The target is Protein yippee-like, from Pentapetalae.

Target sequence: MEAQAPAVGPWLYRCFTCRNNVALHDDVISTDFRGYHGRAYLFYRAMNITTGPNEDKQFVTGQYTVADVFCNECKETLGWKYVHASEEEQKYKEGKIILEKAKIVKETW

Starting minibinder sequence: GIKDVIRELLKSKKFKMLIKGLSEEEPDASAMDIIGYIKVFLKRRGFDSSDLIKKIEDKIKNEDSSKKKAKLILEVLYEEIR

Predicted complex (target, then binder):
Amino acid sequence: MEAQAPAVGPWLYRCFTCRNNVALHDDVISTDFRGYHGRAYLFYRAMNITTGPNEDKQFVTGQYTVADVFCNECKETLGWKYVHASEEEQKYKEGKIILEKAKIVKETW
Amino acid sequence: GIKDVIRELLKSKKFKMLIKGLSEEEPDASAMDIIGYIKVFLKRRGFDSSDLIKKIEDKIKNEDSSKKKAKLILEVLYEEIR
Repeated sequence: MEAQAPAVGPWLYRCFTCRNNVALHDDVISTDFRGYHGRAYLFYRAMNITTGPNEDKQFVTGQYTVADVFCNECKETLGWKYVHASEEEQKYKEGKIILEKAKIVKETW
Repeated sequence: GIKDVIRELLKSKKFKMLIKGLSEEEPDASAMDIIGYIKVFLKRRGFDSSDLIKKIEDKIKNEDSSKKKAKLILEVLYEEIR
């Protein structure tokens, strides 16, 4: 797939398994996170996903409530949503979504 | 001065944990959190971090490895206290 001129649609992230659209590149907050399967991207939001039950987690940065994020087509686990962050300096993560790089592919429209 | 505050930062248990988490590629680890911690740490002690953060960001922006980012962040901080 060749690169498109700037006037075409945005870059997307798709589920690696089934190619369902799951996020826009414009919604990336940071590409500098870690997940369970390597590099992870923090997003303002995702699309075409479902969330699992809230789970308490202890991460290196503190205590959280998270929910697994799944592709709504193929049900592949893609990452997690930060539901609640106990530490004040981590509150910016609340409502935001981690998608694992190994679980997504970046493509043009 | 700012050098003494940066020395205090480098001894902080919280800062060491964040650096170690990024270096060891632990889930949830990020350079973004380390930068945020530095900003708050300096601000609470009356220091502007803008120049320091710019140096850190410039140093790591083209680096893809979390382990190397952790080393580069430390390198900038140690240079500041020399």

All structures and binding effects here come from computation, not measurement.

## Mutant 1

Q: How do the binder changes M17F and E25K fare?

A: Computed binding drops sharply, so the starting design remains the current lead. Binder E25 rests against target R34, while M17 only grazes target V60. Lysine may repel that arginine, but the mutant has no reliable bound model to check.

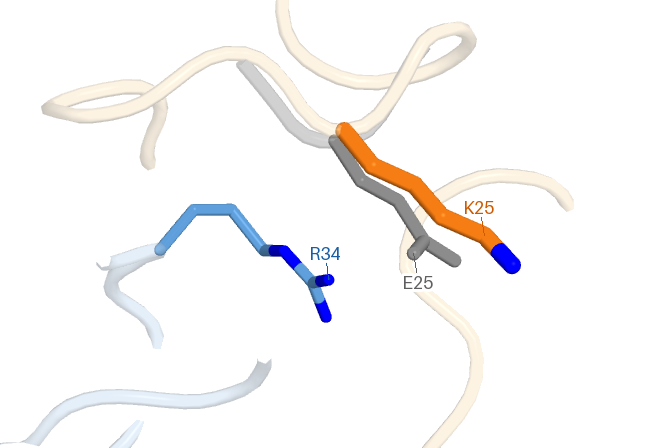
E25K beside target R34, with the old side chain gray, the new one orange and the target blue. Throughout, dashed lines are the polar contacts of just the one model drawn; a bond that most other predictions lack is treated as absent in the text.

## Mutant 2

Q: What do M17K and A31P do?

A: They are expected to enhance affinity greatly, and this becomes the current lead. K17 still only grazes target V60, but P31 in helix 3 settles against target D32. Binder S30 gains a hydrogen bond to D32's backbone, and binder E26 meets V60. Proline's rigid ring may steady this segment, though neither change is tested alone.

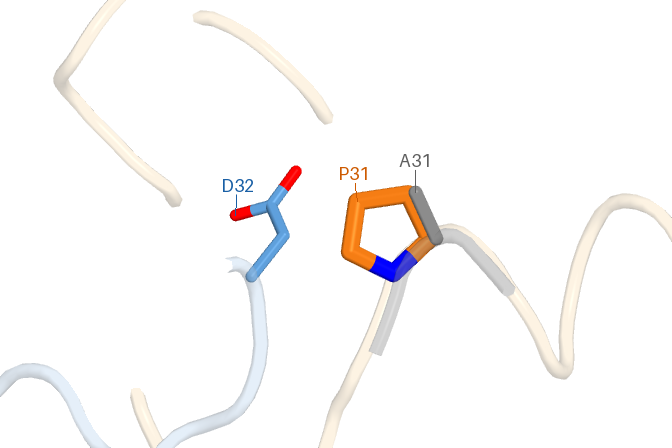
A31P beside target D32.

## Mutant 3

Q: What follows from S30A and S66K?

A: The pair is computed to be highly unfavorable. Alanine lacks the hydroxyl of binder S30, and the hydrogen bond to target D32's backbone disappears. K66 trades a hydrogen bond with target R34 for a salt bridge to D32, but approaches target R39, which may repel it.

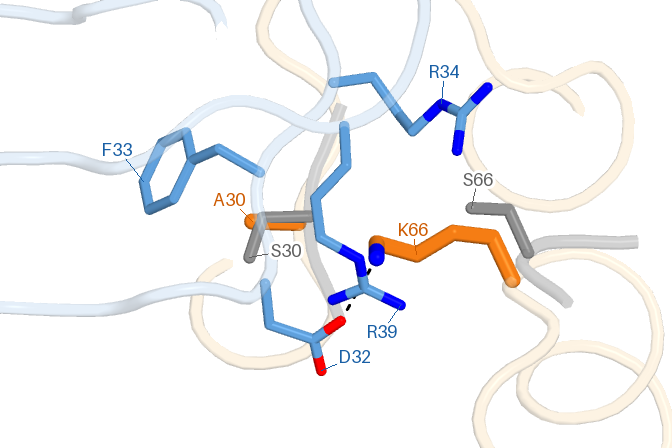
S66K and S30A among target D32, F33, R34 and R39.

## Mutant 4

Q: How do L42F and K67A compare with the current lead?

A: Predicted binding is essentially unchanged, and neither is kept. Both positions lack persistent target contact before and after, which may explain their tolerance.

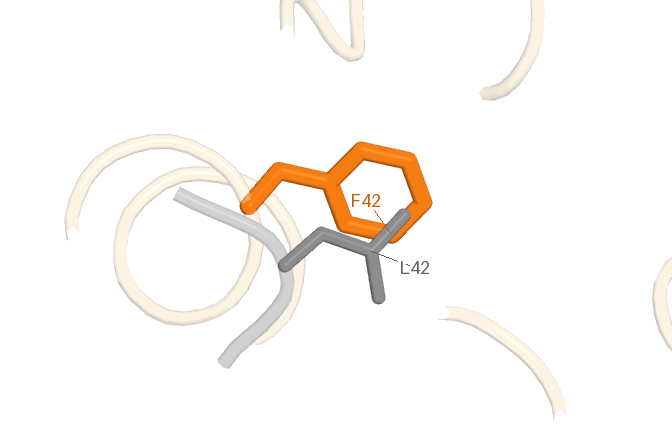
L42F, with no target residue near enough to draw.

## Mutant 5

Q: What happens with E25A and A29W?

A: This is a much poorer predicted binder. W29 keeps the backbone hydrogen bond to target R34 and presses against target R34, V60 and T61, but binder E26 loses V60. A25 still touches R34, without a complementary charge. Crowding or the missing charge could be responsible.

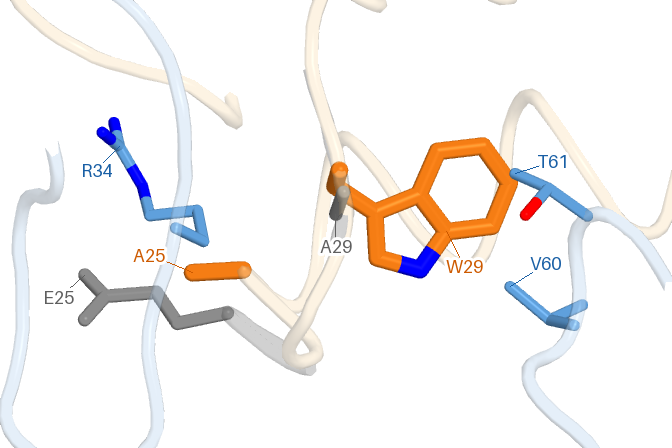
A29W and E25A near target R34, V60 and T61.

## Mutant 6

Q: What is the effect of E26T and P27I?

A: Computed binding falls steeply. T26 only brushes target V60, where E26 sat snugly. I27 retains proline's contacts with target G35, Y36 and F59, but may leave the binder loop too flexible.

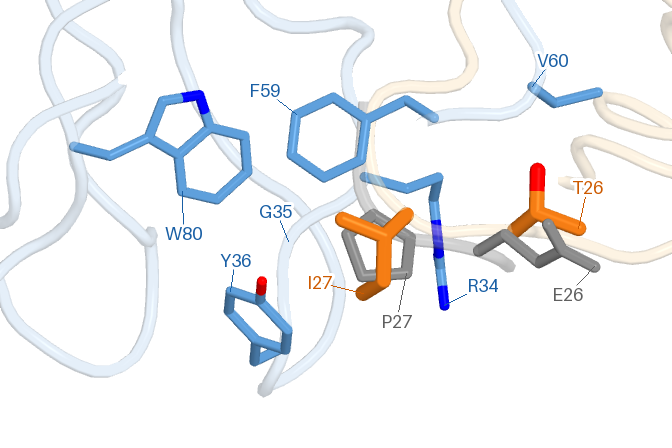
P27I and E26T near target G35, Y36, F59 and V60.

## Mutant 7

Q: How do E25Q and A29T fare?

A: They are expected to reduce affinity. Q25 adds a hydrogen bond to target R34, and T29 preserves the backbone bond to it. However, glutamine gives up the charge attraction, and binder R44 loses its salt bridge to target E89, possibly outweighing the gain.

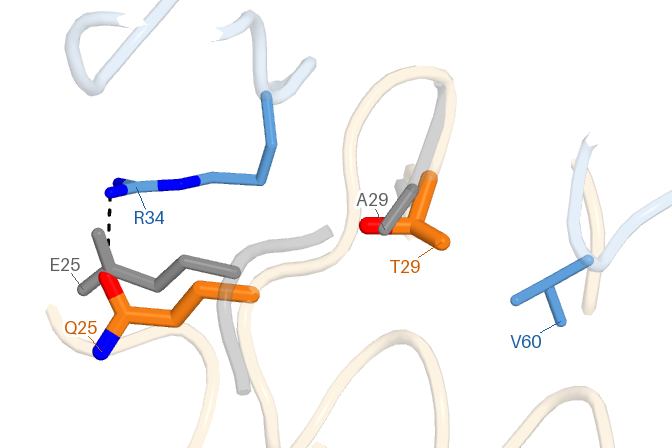
A29T and E25Q beside target R34 and V60.

## Mutant 8

Q: What do D64E and K69H bring?

A: Predicted affinity is far lower. E64 keeps a backbone hydrogen bond to target R39 and adds one to target R34. The shorter, mostly neutral H69 touches target D32 without lysine's salt bridge, a plausible cost.

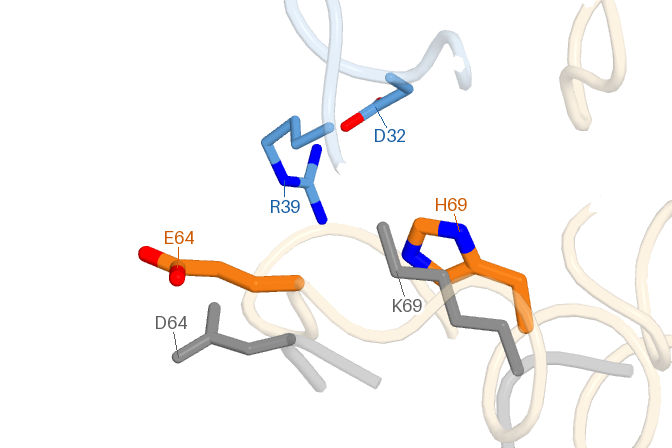
D64E and K69H near target D32 and R39.

## Mutant 9

Q: What about K14N with D64G?

A: Computed binding goes down substantially. Position 14 has no lasting target contact either way, and G64 keeps the backbone hydrogen bond to target R39. Binder S66 loses its hydrogen bond to target R34, perhaps because glycine loosens the adjoining loop.

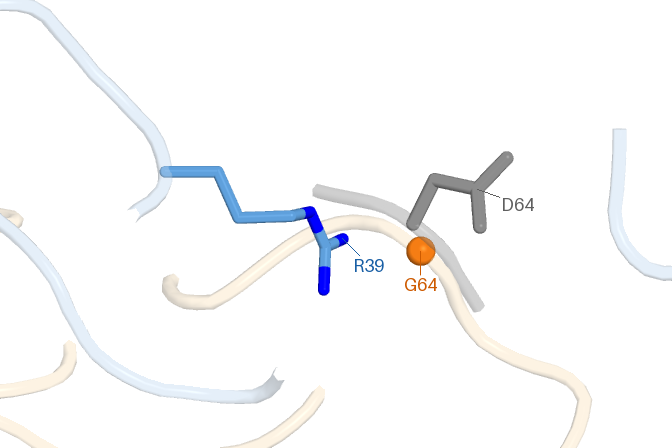
D64G beside target R39.

## Mutant 10

Q: How does the design respond to D28W and S30M?

A: They are computed to be strongly unfavorable, leaving no dependable bound structure. In the current lead, D28 pairs backbones with target R34, hydrogen-bonds to target T61 and Y82, and forms a salt bridge with target K93. Bulky, uncharged tryptophan probably cannot sustain this network, and methionine also removes the serine hydroxyl near target D32.

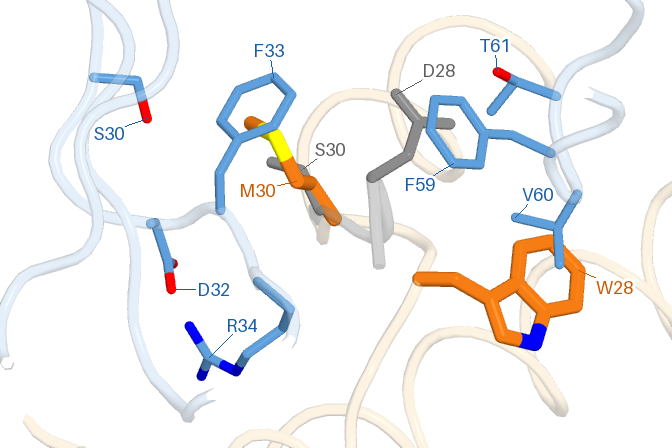
D28W and S30M overlaid on the earlier design's pose, near target D32, F33, R34, F59 and T61.

## Mutant 11

Q: What results from D33S and V40L?

A: Computed binding goes up, and both join the current lead. S33 gives up aspartate's salt bridge to target K93 but hydrogen-bonds to target Q90, Y92 and K93. The longer L40 reaches target E88 and E89, where valine had no stable contact. Either change could contribute, as could binder M32 now meeting target I29 and S30. Binder S30 loses its hydrogen bond to target D32.

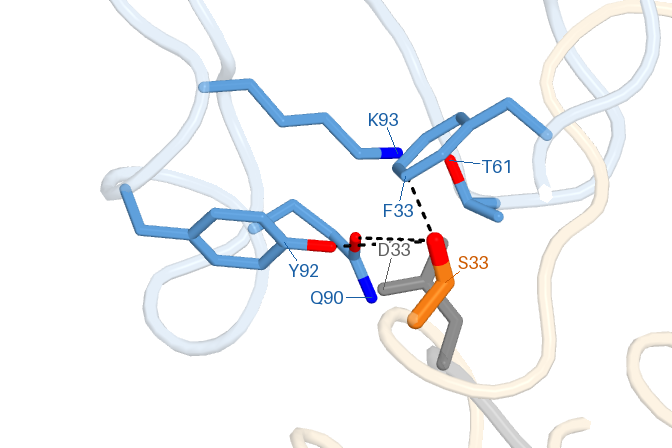
D33S among target F33, T61, Q90, Y92 and K93.

## Mutant 12

Q: What do D28T and L40M do?

A: A large loss of affinity is expected, and the binder cannot be placed reliably. Threonine lacks the charge that pairs binder D28 with target K93. That seems a likelier cause than methionine replacing leucine beside target E88 and E89.

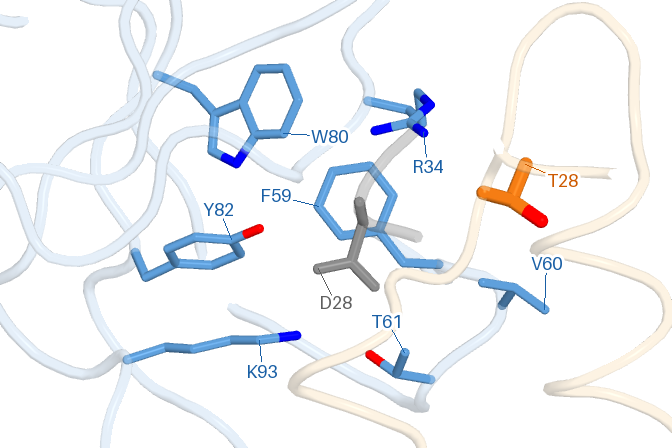
D28T overlaid on the earlier design's pose, near target R34, T61, Y82 and K93.

## Mutant 13

Q: How do L18H and G36A fare?

A: They make a better predicted binder, which becomes the current lead. H18 lies against target T61, as leucine did. A36 adds a methyl group against target E89 and Y92, where glycine only skimmed E89. Alanine may fill a small gap and stabilize helix 3, though its effect is not isolated.

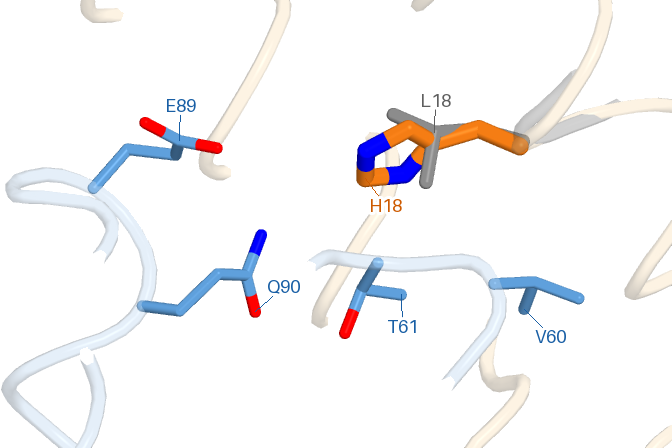
L18H near target V60, T61, E89 and Q90.

## Mutant 14

Q: What happens with E25R and P27F?

A: Computed binding declines sharply. R25 puts a positive charge beside target R34, suggesting repulsion. F27 keeps proline's partners and also reaches target W80, but may distort the loop. Binder S33 also loses its hydrogen bonding to target Y92.

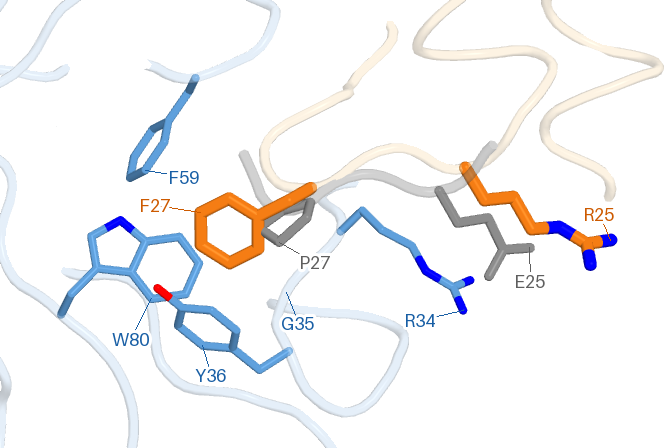
P27F and E25R near target R34, G35, Y36, F59 and W80.

## Mutant 15

Q: What is the effect of K17L and D28L?

A: They are expected to reduce affinity severely, and no trustworthy pose emerges. K17 only brushes target Q58 and V60, so position 28 is the likelier cause. Leucine resembles aspartate in shape but cannot make its polar bonds to target T61, Y82 and K93.

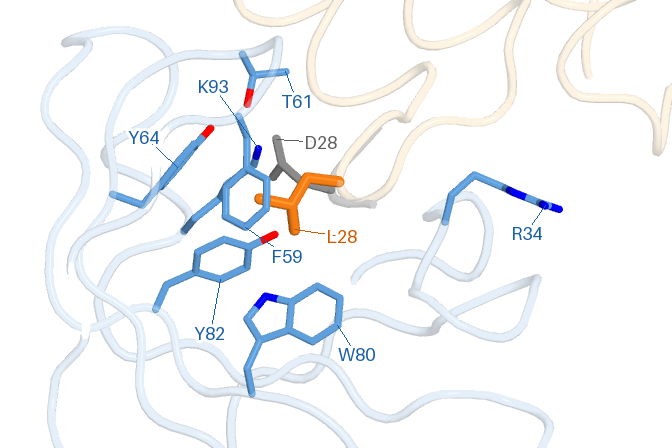
D28L among target F59, T61, Y64, Y82 and K93.

## Mutant 16

Q: What follows from S30M and L40Y?

A: The result is a far poorer predicted binder. M30 still touches target F33, and Y40 still touches target E88 and E89. Elsewhere, binder P27, M32 and A36 lose contact with target F59, S30 and E89, respectively, suggesting that added bulk shifts the fit.

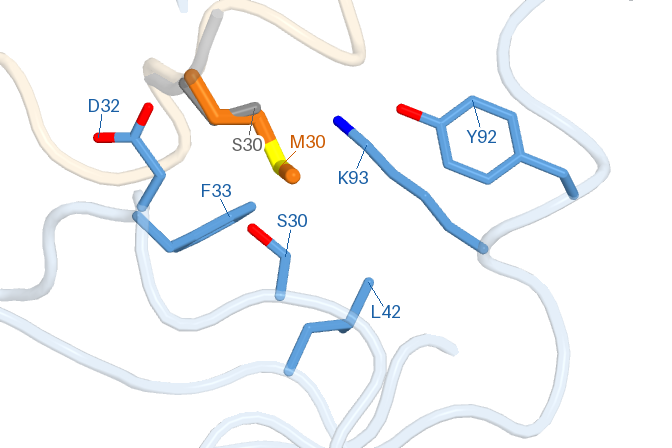
Binder S30M near target S30, D32, F33, L42, Y92 and K93.

## Mutant 17

Q: What about S30N with L40R?

A: This pair is computed to be very unfavorable. N30 stays against target F33, and R40 touches target E88 and E89 without forming a salt bridge. Binder P27 and D28 lose close packing with target F59 and Y82, respectively, perhaps because asparagine displaces the loop.

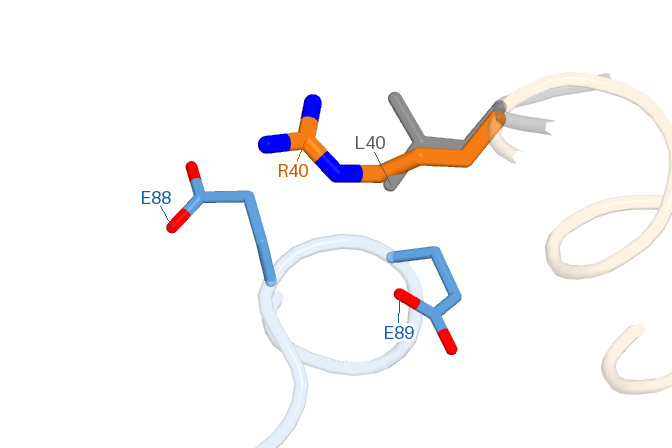
L40R beside target E88 and E89.

## Mutant 18

Q: How does the design respond to G21W and S33F?

A: Predicted binding plunges, with no credible bound arrangement. Phenylalanine removes the hydroxyl linking binder S33 to target Y92 and K93, while tryptophan replaces a tiny glycine near target V60. Either ring could crowd the interface.

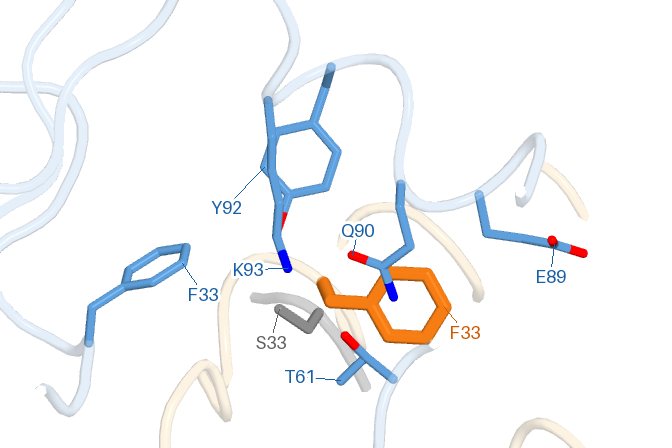
S33F among target F33, T61, Q90, Y92 and K93.

## Mutant 19

Q: What do H18L and L40Y do?

A: Computed binding stays about level, so the current lead stands. L18 retains contact with target T61, and Y40 with target E88 and E89. Unless these changes offset each other, this suggests that G36A mattered more in mutant 13, and S30M in mutant 16.

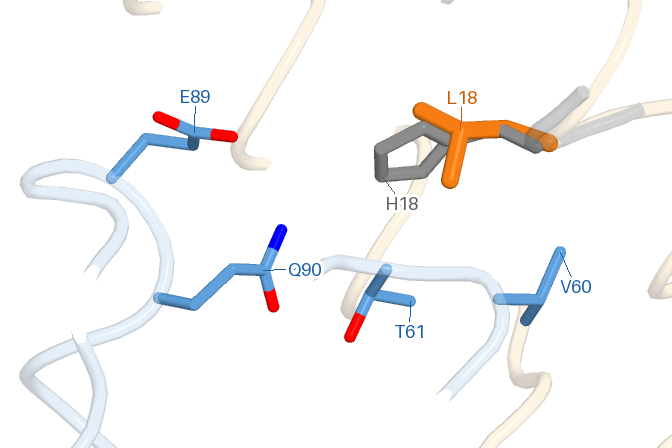
H18L near target V60, T61, E89 and Q90.

## The best design

The best design carries M17K, L18H, A31P, D33S, G36A and V40L, and is predicted to bind far better than the start.

Final sequence: GIKDVIRELLKSKKFKKHIKGLSEEEPDASPMSIIAYIKLFLKRRGFDSSDLIKKIEDKIKNEDSSKKKAKLILEVLYEEIR

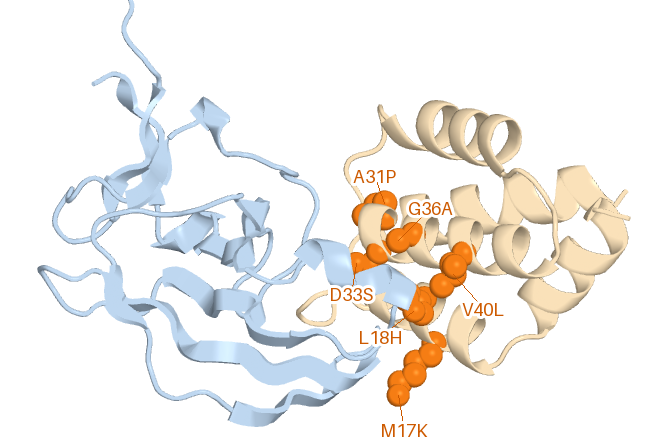
The final complex, with the target pale blue, the binder pale orange and changed side chains as orange spheres.

## What this target wants

The predictions favor an interface carried by binder loop 25–30 and helix 3. At its center, aspartate at 28 bonds to target T61, Y82 and K93, while the loop backbone pairs with target R34. Around it, they favor glutamate at 25 beside R34, proline at 27 against target G35, Y36 and F59, and a small serine at 30 against target F33.

In helix 3, the favored combination is proline at 31 against target D32, a small hydrogen-bonding serine at 33 facing target Y92 and K93, and alanine at 36. Leucine at 40 reaches target E88 and E89, and tyrosine appears tolerated there. Farther along, binder K69 supplies a positive partner for target D32.

Because the changes come in pairs, individual preferences are inferences. The predictions argue against replacing binder D28 or P27, placing positive charge next to target R34, and adding bulk at binder positions 29, 30 or 33.